What Makes a Minibinder Fit the DjlA N-Terminal Domain

The target is the N-terminal domain of the co-chaperone DjlA from Pseudomonadota, in this sequence: MGLFNRLTGGGETTLDSKSAILLACITMIAADGDIDDDEIAILRRIDGSRQTPAWDNALKAWKKHDFDECIALVAKFVDRSHVNPLMANLIDIAMADGHLAGREKQLLEAYMEALSPDQSRVEVYVEVIGEKNSISTI
The binder is a 76-residue minibinder, which starts out as this sequence: NEIEEVEKEIKELKKKYKKKKKKLEKKIKAAKKSGEDGEETVEFLEDKLELQEFIYERFLRQLKKELKKLKKKEKQ

The predicted pose of the binder on its target:
Amino acid sequence: MGLFNRLTGGGETTLDSKSAILLACITMIAADGDIDDDEIAILRRIDGSRQTPAWDNALKAWKKHDFDECIALVAKFVDRSHVNPLMANLIDIAMADGHLAGREKQLLEAYMEALSPDQSRVEVYVEVIGEKNSISTI
Amino acid sequence: NEIEEVEKEIKELKKKYKKKKKKLEKKIKAAKKSGEDGEETVEFLEDKLELQEFIYERFLRQLKKELKKLKKKEKQ
């Protein structure tokens, strides 16, 4: 069953996996409140050469849906083979200063619930990315 | 009251967005003066501006929806 279908002929949101990944990253960026150049660089790296409408589709989905609806869309449409790399990118965004706290931690926990990633892999991502990002604050 | 608080939040959100937009547009204008050398920087900054606008519009819509709900409740 998809998301709620409106009486006026339905506008049920569907996403390919890249659009879902971009949407998830956008929710993490929006939870922080400010947009960092590193966060834009992450989105642009995921989108690549912009040969598909994935960027536009992710923005349109963000505009139409609240946080909880976006998380549900991501969980529904992301390919299972992309869940681990998605988690790594979400952690990279959430831990930009080398630490995981506040609203980003809460949102990351919501994605862990919705996506059910491999816990041991997530722990590795947090450790490695935390180390990688800690240099930006020295 | 609650209505006034939400109206203040909308005003502050608009003010912050306009300031960030103006700052970013100034950087884009400067990067365009570099011709071909500035093209990647312009594309980067234009993507940032677009994302900033979509994030702003979503939060603005949320606050306007909340305001409408509060005004309807007051009339009851």

The site on the target is built mostly from helices. It has a greasy part (Ile26, Ala30, Ile35, Ile40, Leu59, Trp62, Phe67) ringed by charge: acidic Asp34, Asp37, Asp56 and Asp66, and basic Arg44, Arg50 and Lys63. The binder meets it mainly with its second helix, from Phe44 to Arg61, while Lys20 on the first helix forms a salt bridge with target Asp34. Structures and outcomes alike are computed, not measured: each mutation's effect is inferred from how a structure prediction model scores the interface. The template is the best design so far, and each new design is compared with it.

What do K48D and L51T, made together on the second helix, do to the template? The pair is predicted to impair binding severely, and the template stays. Lys48 pairs with target Asp37, and Leu51 packs on Ile26, Ile29, Ile35 and Ile40. The model finds no reliable placement for the double mutant. Asp48 would put a negative charge near Asp37, and Thr51 is smaller and more polar than leucine, so both changes may hurt, but their shares can't be separated.

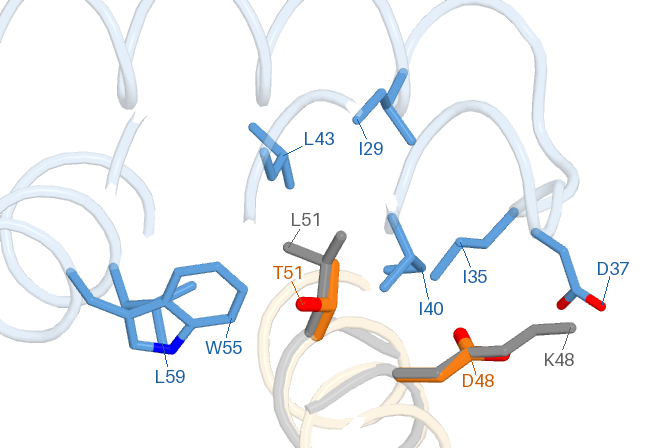
K48D and L51T laid onto the template's pose, with old side chains gray, new ones orange and target residues, including Ile35, Asp37 and Ile40, blue. Throughout, dashed lines are the polar contacts of just the one model drawn; the text goes by what most predictions agree on, which may be fewer bonds.

What does E50A do in the middle of the same helix? The predicted effect is strongly negative, so the template is unchanged. Glu50 hydrogen-bonds to target Trp55 and packs on Leu59, although it also sits near the like charge of Asp56. Alanine can't make that hydrogen bond through its side chain, which probably matters here; the modelled pose is no longer dependable.

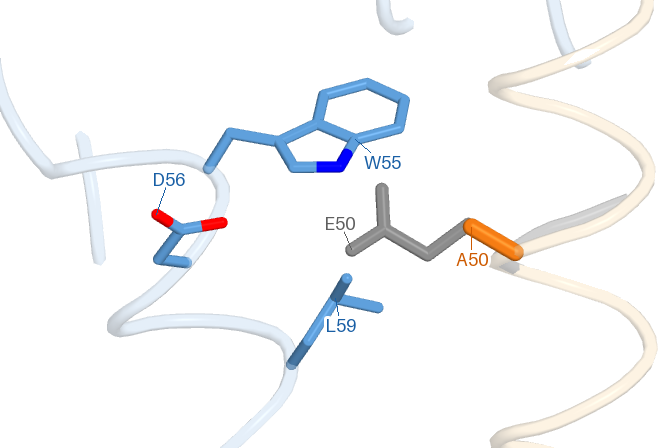
E50A laid onto the template's pose, with target Trp55, Asp56 and Leu59.

Would E50K, which reverses the charge at that position, fare differently? It is predicted to bind worse than the template, which is kept. Lys50 forms a salt bridge with target Asp56 and still packs on Leu59, but the hydrogen bond to Trp55 is gone. Leu51 also loses its contact with Ile40, while Arg58 gains one with Phe67. The new salt bridge apparently doesn't make up for what is lost.

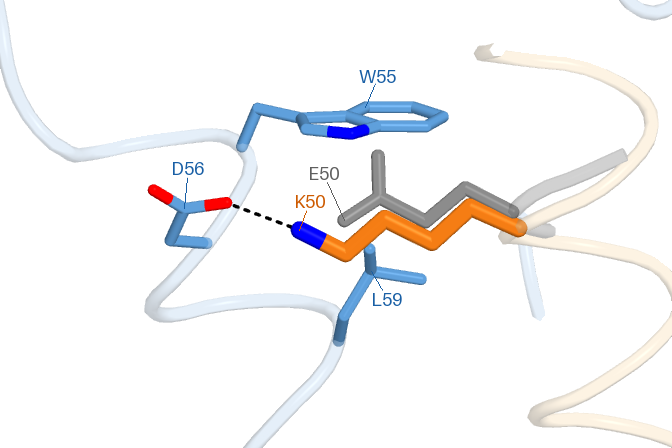
E50K beside target Trp55, Asp56 and Leu59.

What does F44V do near the start of the second helix? It is predicted to destabilize the complex markedly, and the template stands. Phe44 packs on target Asp37, Ile40, Ala41 and Arg44. Valine is also hydrophobic but much smaller, so it likely fills this spot poorly. No trustworthy pose remains in the model.

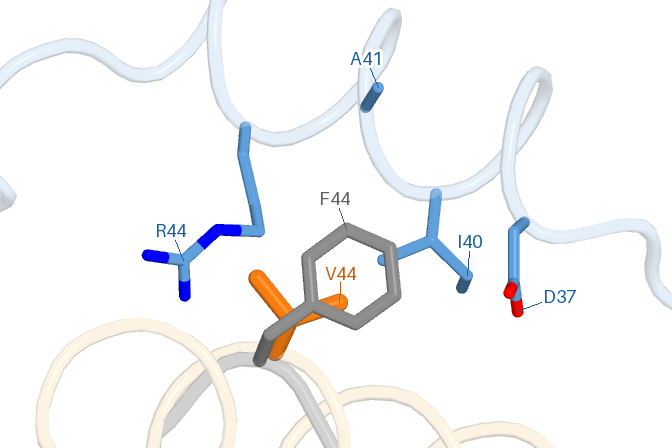
F44V laid onto the template's pose, with target Asp37, Ile40, Ala41 and Arg44.

How does the template respond to K20R on the first helix together with E50V on the second? The pair is predicted to impair binding, and it is not carried forward. Arg20 keeps the salt bridge with target Asp34, whereas Val50 loses the hydrogen bond to Trp55 and hardly reaches Leu59. Nearby, Phe59 no longer packs on Trp62. The loss at position 50 is the likelier cause, as valine is nonpolar, but the pair doesn't prove it.

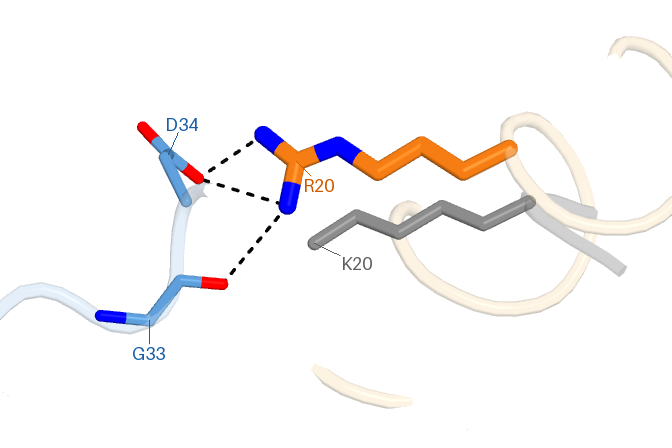
K20R beside target Gly33 and Asp34.

What does F54M do, further along the second helix? It is predicted to leave binding about as it was, so the template doesn't change. Phe54 packs on target Leu59 and Lys63, and its backbone hydrogen-bonds to Trp62. Met54 packs on all three residues, though that backbone bond is absent. Methionine is also large and hydrophobic, which may be why it serves about as well.

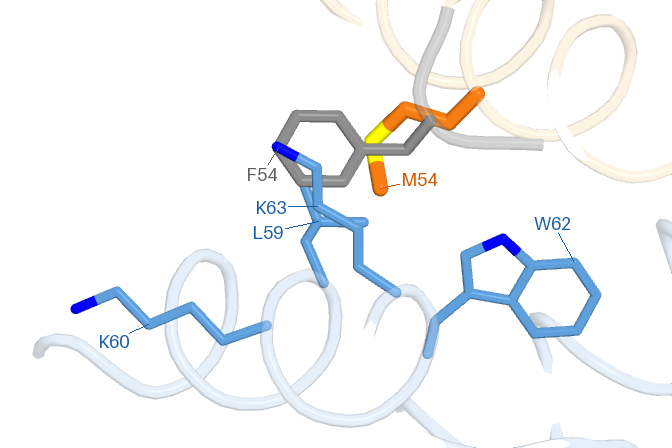
F54M beside target Leu59, Lys60, Trp62 and Lys63.

What about F54I combined with R58M, one turn apart on the helix? This design is predicted to bind far worse, and the template is retained. Ile54 still packs on target Leu59 and keeps the backbone hydrogen bond to Trp62. Met58, however, has lost Arg58's hydrogen bond to the backbone of His65 and its packing on Lys63. An uncharged methionine can't replace arginine's polar contacts, a plausible part of the problem, but isoleucine may contribute too.

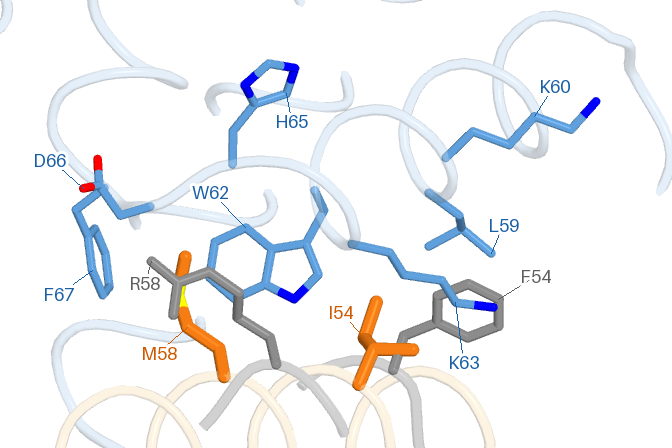
F54I and R58M beside target residues including Leu59, Trp62, Lys63 and His65.

What does E43R do at the edge of the interface? Its predicted effect is strongly negative, so the template remains. Glu43 only grazes target Arg44, and Arg43 lies just as loosely against Arg44 and Arg50. Placing a positive charge beside two others is probably unfavorable. Lys48 also loses its packing on Ile35, and Leu51 its packing on Ile29.

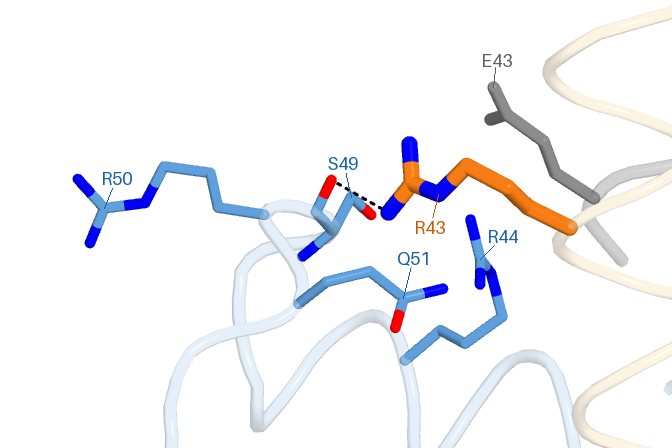
E43R beside target Arg44, Ser49, Arg50 and Gln51.

Can the template take F54W and F59I at once? The combination is predicted to destabilize the complex badly, and neither mutation is kept. Phe54 packs on target Leu59 and Lys63, and Phe59 on Ala30, Trp62 and Phe67. Tryptophan is bulkier than phenylalanine, and isoleucine lacks its aromatic ring, so either could disturb the fit. With no firm pose to read, the blame can't be assigned.

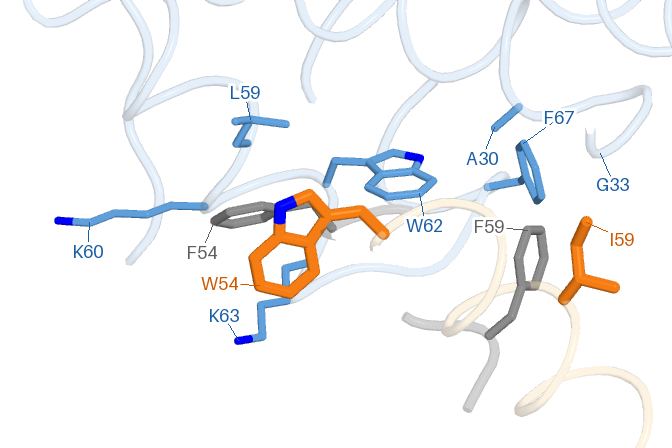
F54W and F59I beside target residues including Ala30, Leu59, Trp62 and Phe67.

What do D47E and Q52S do together? They are predicted to impair binding greatly, and the template is unaltered. Asp47 forms salt bridges with target Arg44 and Arg50 and packs on Trp55; Gln52 packs on Ile35. Glutamate keeps the charge but is longer, while serine is shorter than glutamine. Either change of size might upset the fit, and the model offers no confident arrangement to decide between them.

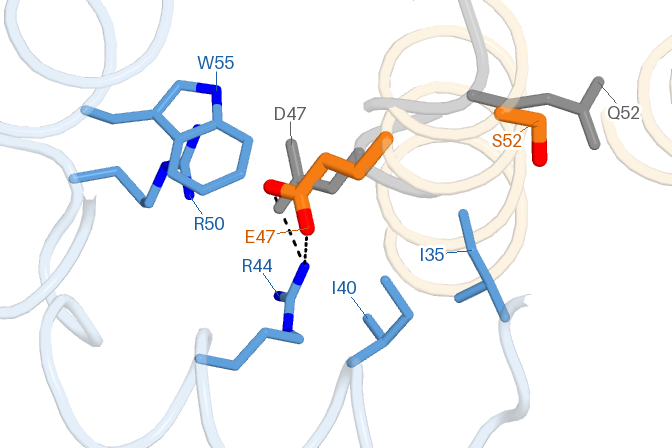
D47E and Q52S beside target Ile35, Ile40, Arg44, Arg50 and Trp55.

What does F59Y do toward the end of the interface? Binding is predicted to be essentially unchanged, so the template stays in place. Tyr59 keeps its packing on target Phe67 and gains a hydrogen bond to the backbone of Ala30, but it no longer packs on Ala30 or Trp62. Tyrosine keeps the aromatic ring and adds a polar group, so the gain and the losses may roughly cancel.

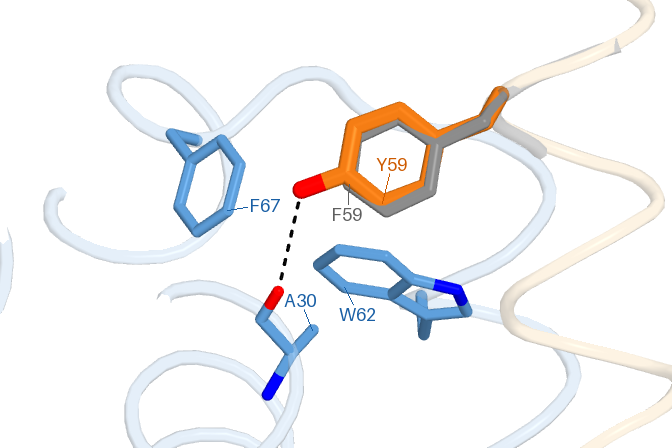
F59Y beside target Ala30, Trp62 and Phe67.

What happens with D47S alone? The design is predicted to bind much worse, and the template is kept. Asp47 is the residue that pairs with target Arg44 and Arg50 and packs on Trp55. Serine is polar but uncharged, so it can't form those salt bridges, the likely reason for the drop. The model no longer settles on a clear pose.

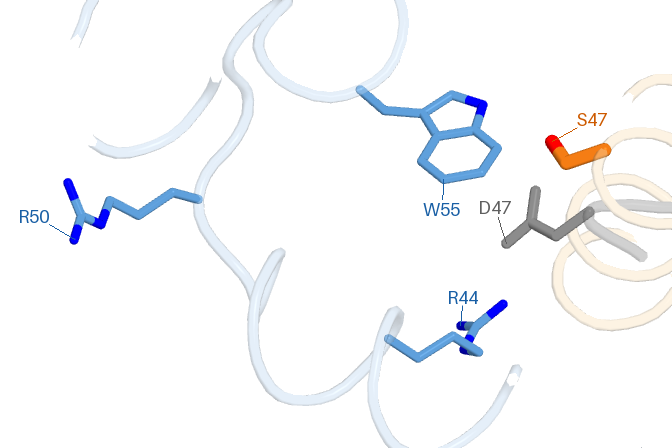
D47S beside target Arg44, Arg50 and Trp55.

What do K48F and F54Y do as a pair? The predicted effect is strongly negative, and the template carries on without them. Phe48 packs on target Ile35, Ile40, Leu43 and Trp55, but it gives up the salt bridge with Asp37. The binder shifts, and Lys23 and Lys27 now pair with Asp37, while Asp47 loses its salt bridge with Arg44. Tyr54 still packs on Lys63. Swapping a charge for a greasy ring at 48 may drive the shift, though F54Y can't be ruled out.

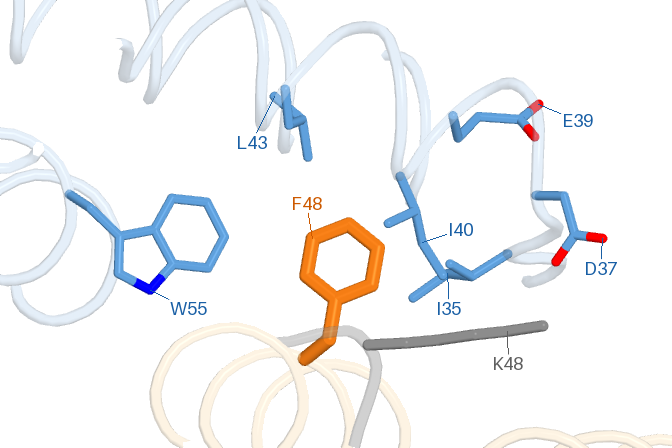
K48F beside target residues including Ile35, Asp37, Ile40 and Trp55.

What does I55T do on the face of the second helix that meets the greasy part of the site? It is predicted to improve binding, and it becomes part of the template. Ile55 packs on target Ala30, Ile35 and Trp62; Thr55 gives up that packing and hydrogen-bonds to Trp62. Leu51 now reaches Trp55 and Leu59, and Phe54 reaches Lys60. Threonine's polar group makes the new bond possible, which may outweigh the lost greasy contact.

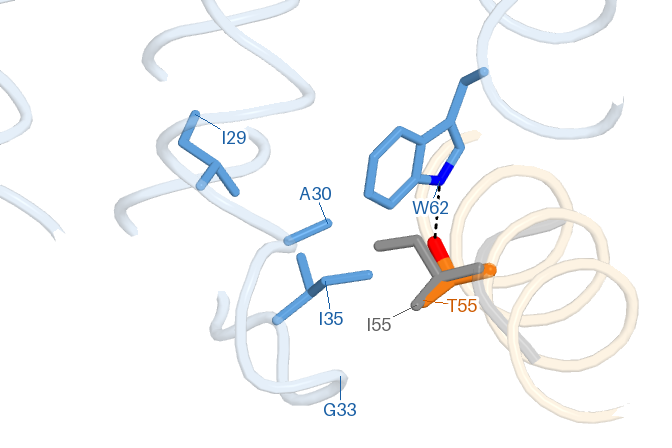
I55T beside target Ile29, Ala30, Gly33, Ile35 and Trp62.

With Thr55 in place, what does Q52R do? It is predicted to impair binding severely, so the template keeps Gln52. That glutamine only brushes target Ile35, whereas Arg52 packs on it and hydrogen-bonds to its backbone. Glu43 even gains a salt bridge with Arg44, while Phe54 loses Lys60. The contacts mostly look richer, so they don't explain the result.

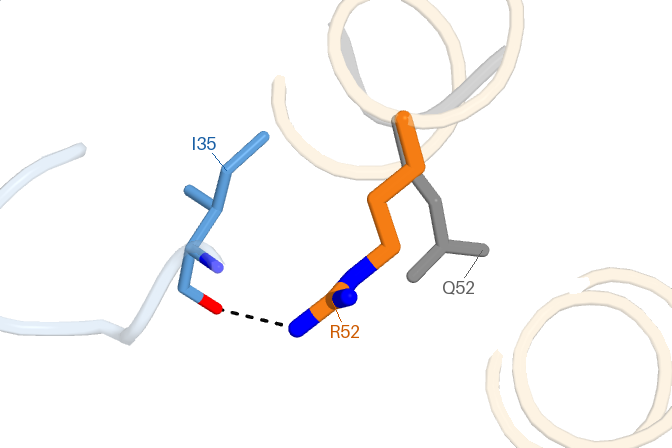
Q52R beside target Ile35.

And Q52E together with R58H? This pair is predicted to stabilize the complex, and both mutations join the template. Glu52 packs on target Ile35. His58 keeps Arg58's hydrogen bonds to the backbone of Trp62 and His65 and its packing on Trp62 and Asp66, but drops Lys63 and Phe67. Histidine is smaller than arginine yet still polar, which fits the bonds it keeps. Which mutation helps more is unknown.

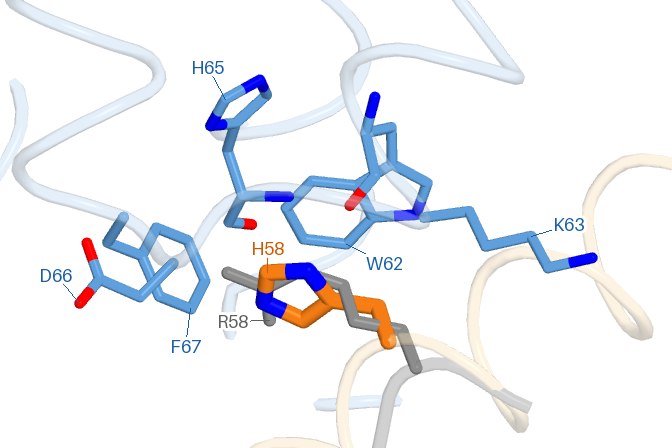
R58H beside target Trp62, Lys63, His65, Asp66 and Phe67.

What do R61M and K65R do near the end of the helix? Together they are predicted to make almost no difference, and the template stays as it is. Arg61 packs on target Lys64 and hydrogen-bonds to its backbone; Met61 keeps the packing, adds His65, and loses the bond. Lys65 has no steady contact, and Arg65 only skims Lys64, Asp66 and Glu69. Such marginal contacts probably count for little.

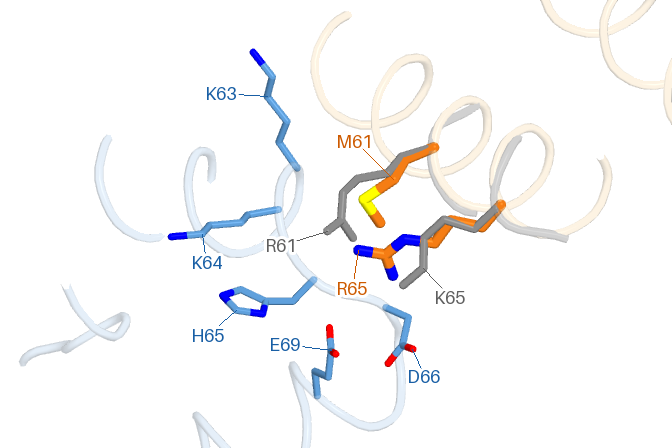
R61M and K65R beside target Lys63, Lys64, His65, Asp66 and Glu69.

The best design overall is therefore the starting one with I55T, Q52E and R58H, and it is predicted to bind better than the start. Its full sequence is: NEIEEVEKEIKELKKKYKKKKKKLEKKIKAAKKSGEDGEETVEFLEDKLELEEFTYEHFLRQLKKELKKLKKKEKQ

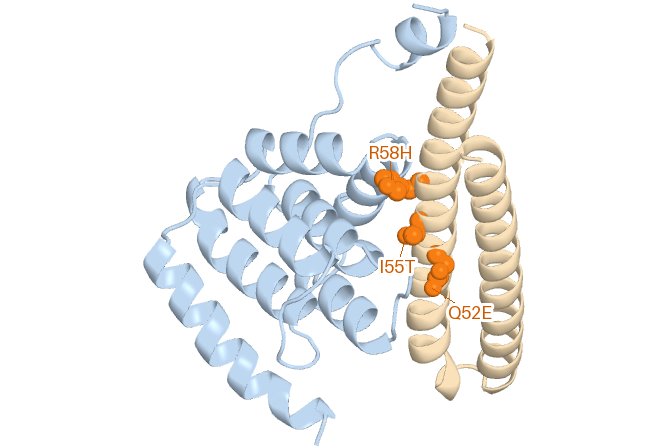
The whole final complex, with the target pale blue, the binder pale orange and the side chains that differ from the start as orange spheres.

What, then, does this target want from a binder? The predictions favor a second helix that matches greasy surface with greasy side chains and charge with opposite charge. Position 44 wants a large aromatic, since valine fails there. Position 47 wants an acid for Arg44 and Arg50; aspartate serves, serine does not, and glutamate was tried only alongside Q52S. Position 50 favors glutamate, whose hydrogen bond to Trp55 is missing from the lysine and valine versions, while alanine yields no dependable pose.

Position 54 accepts phenylalanine or methionine, and position 59 phenylalanine or tyrosine; other choices at these two failed only in combinations, so the case against them is open. Lys48, facing Asp37, and Leu51, among the isoleucines, look worth keeping, though they too were changed only in pairs. Position 55 favors threonine, which bonds to Trp62. Glu52 and His58 are favored as a pair, and arginine at 52 is best avoided, for reasons the contacts don't show. Position 43 should not be arginine, so close to Arg44 and Arg50. The far end, at 61 and 65, seems tolerant. Above all, a new contact is no guarantee of a gain: Lys50 and Arg52 both make new ones and are still predicted to bind worse.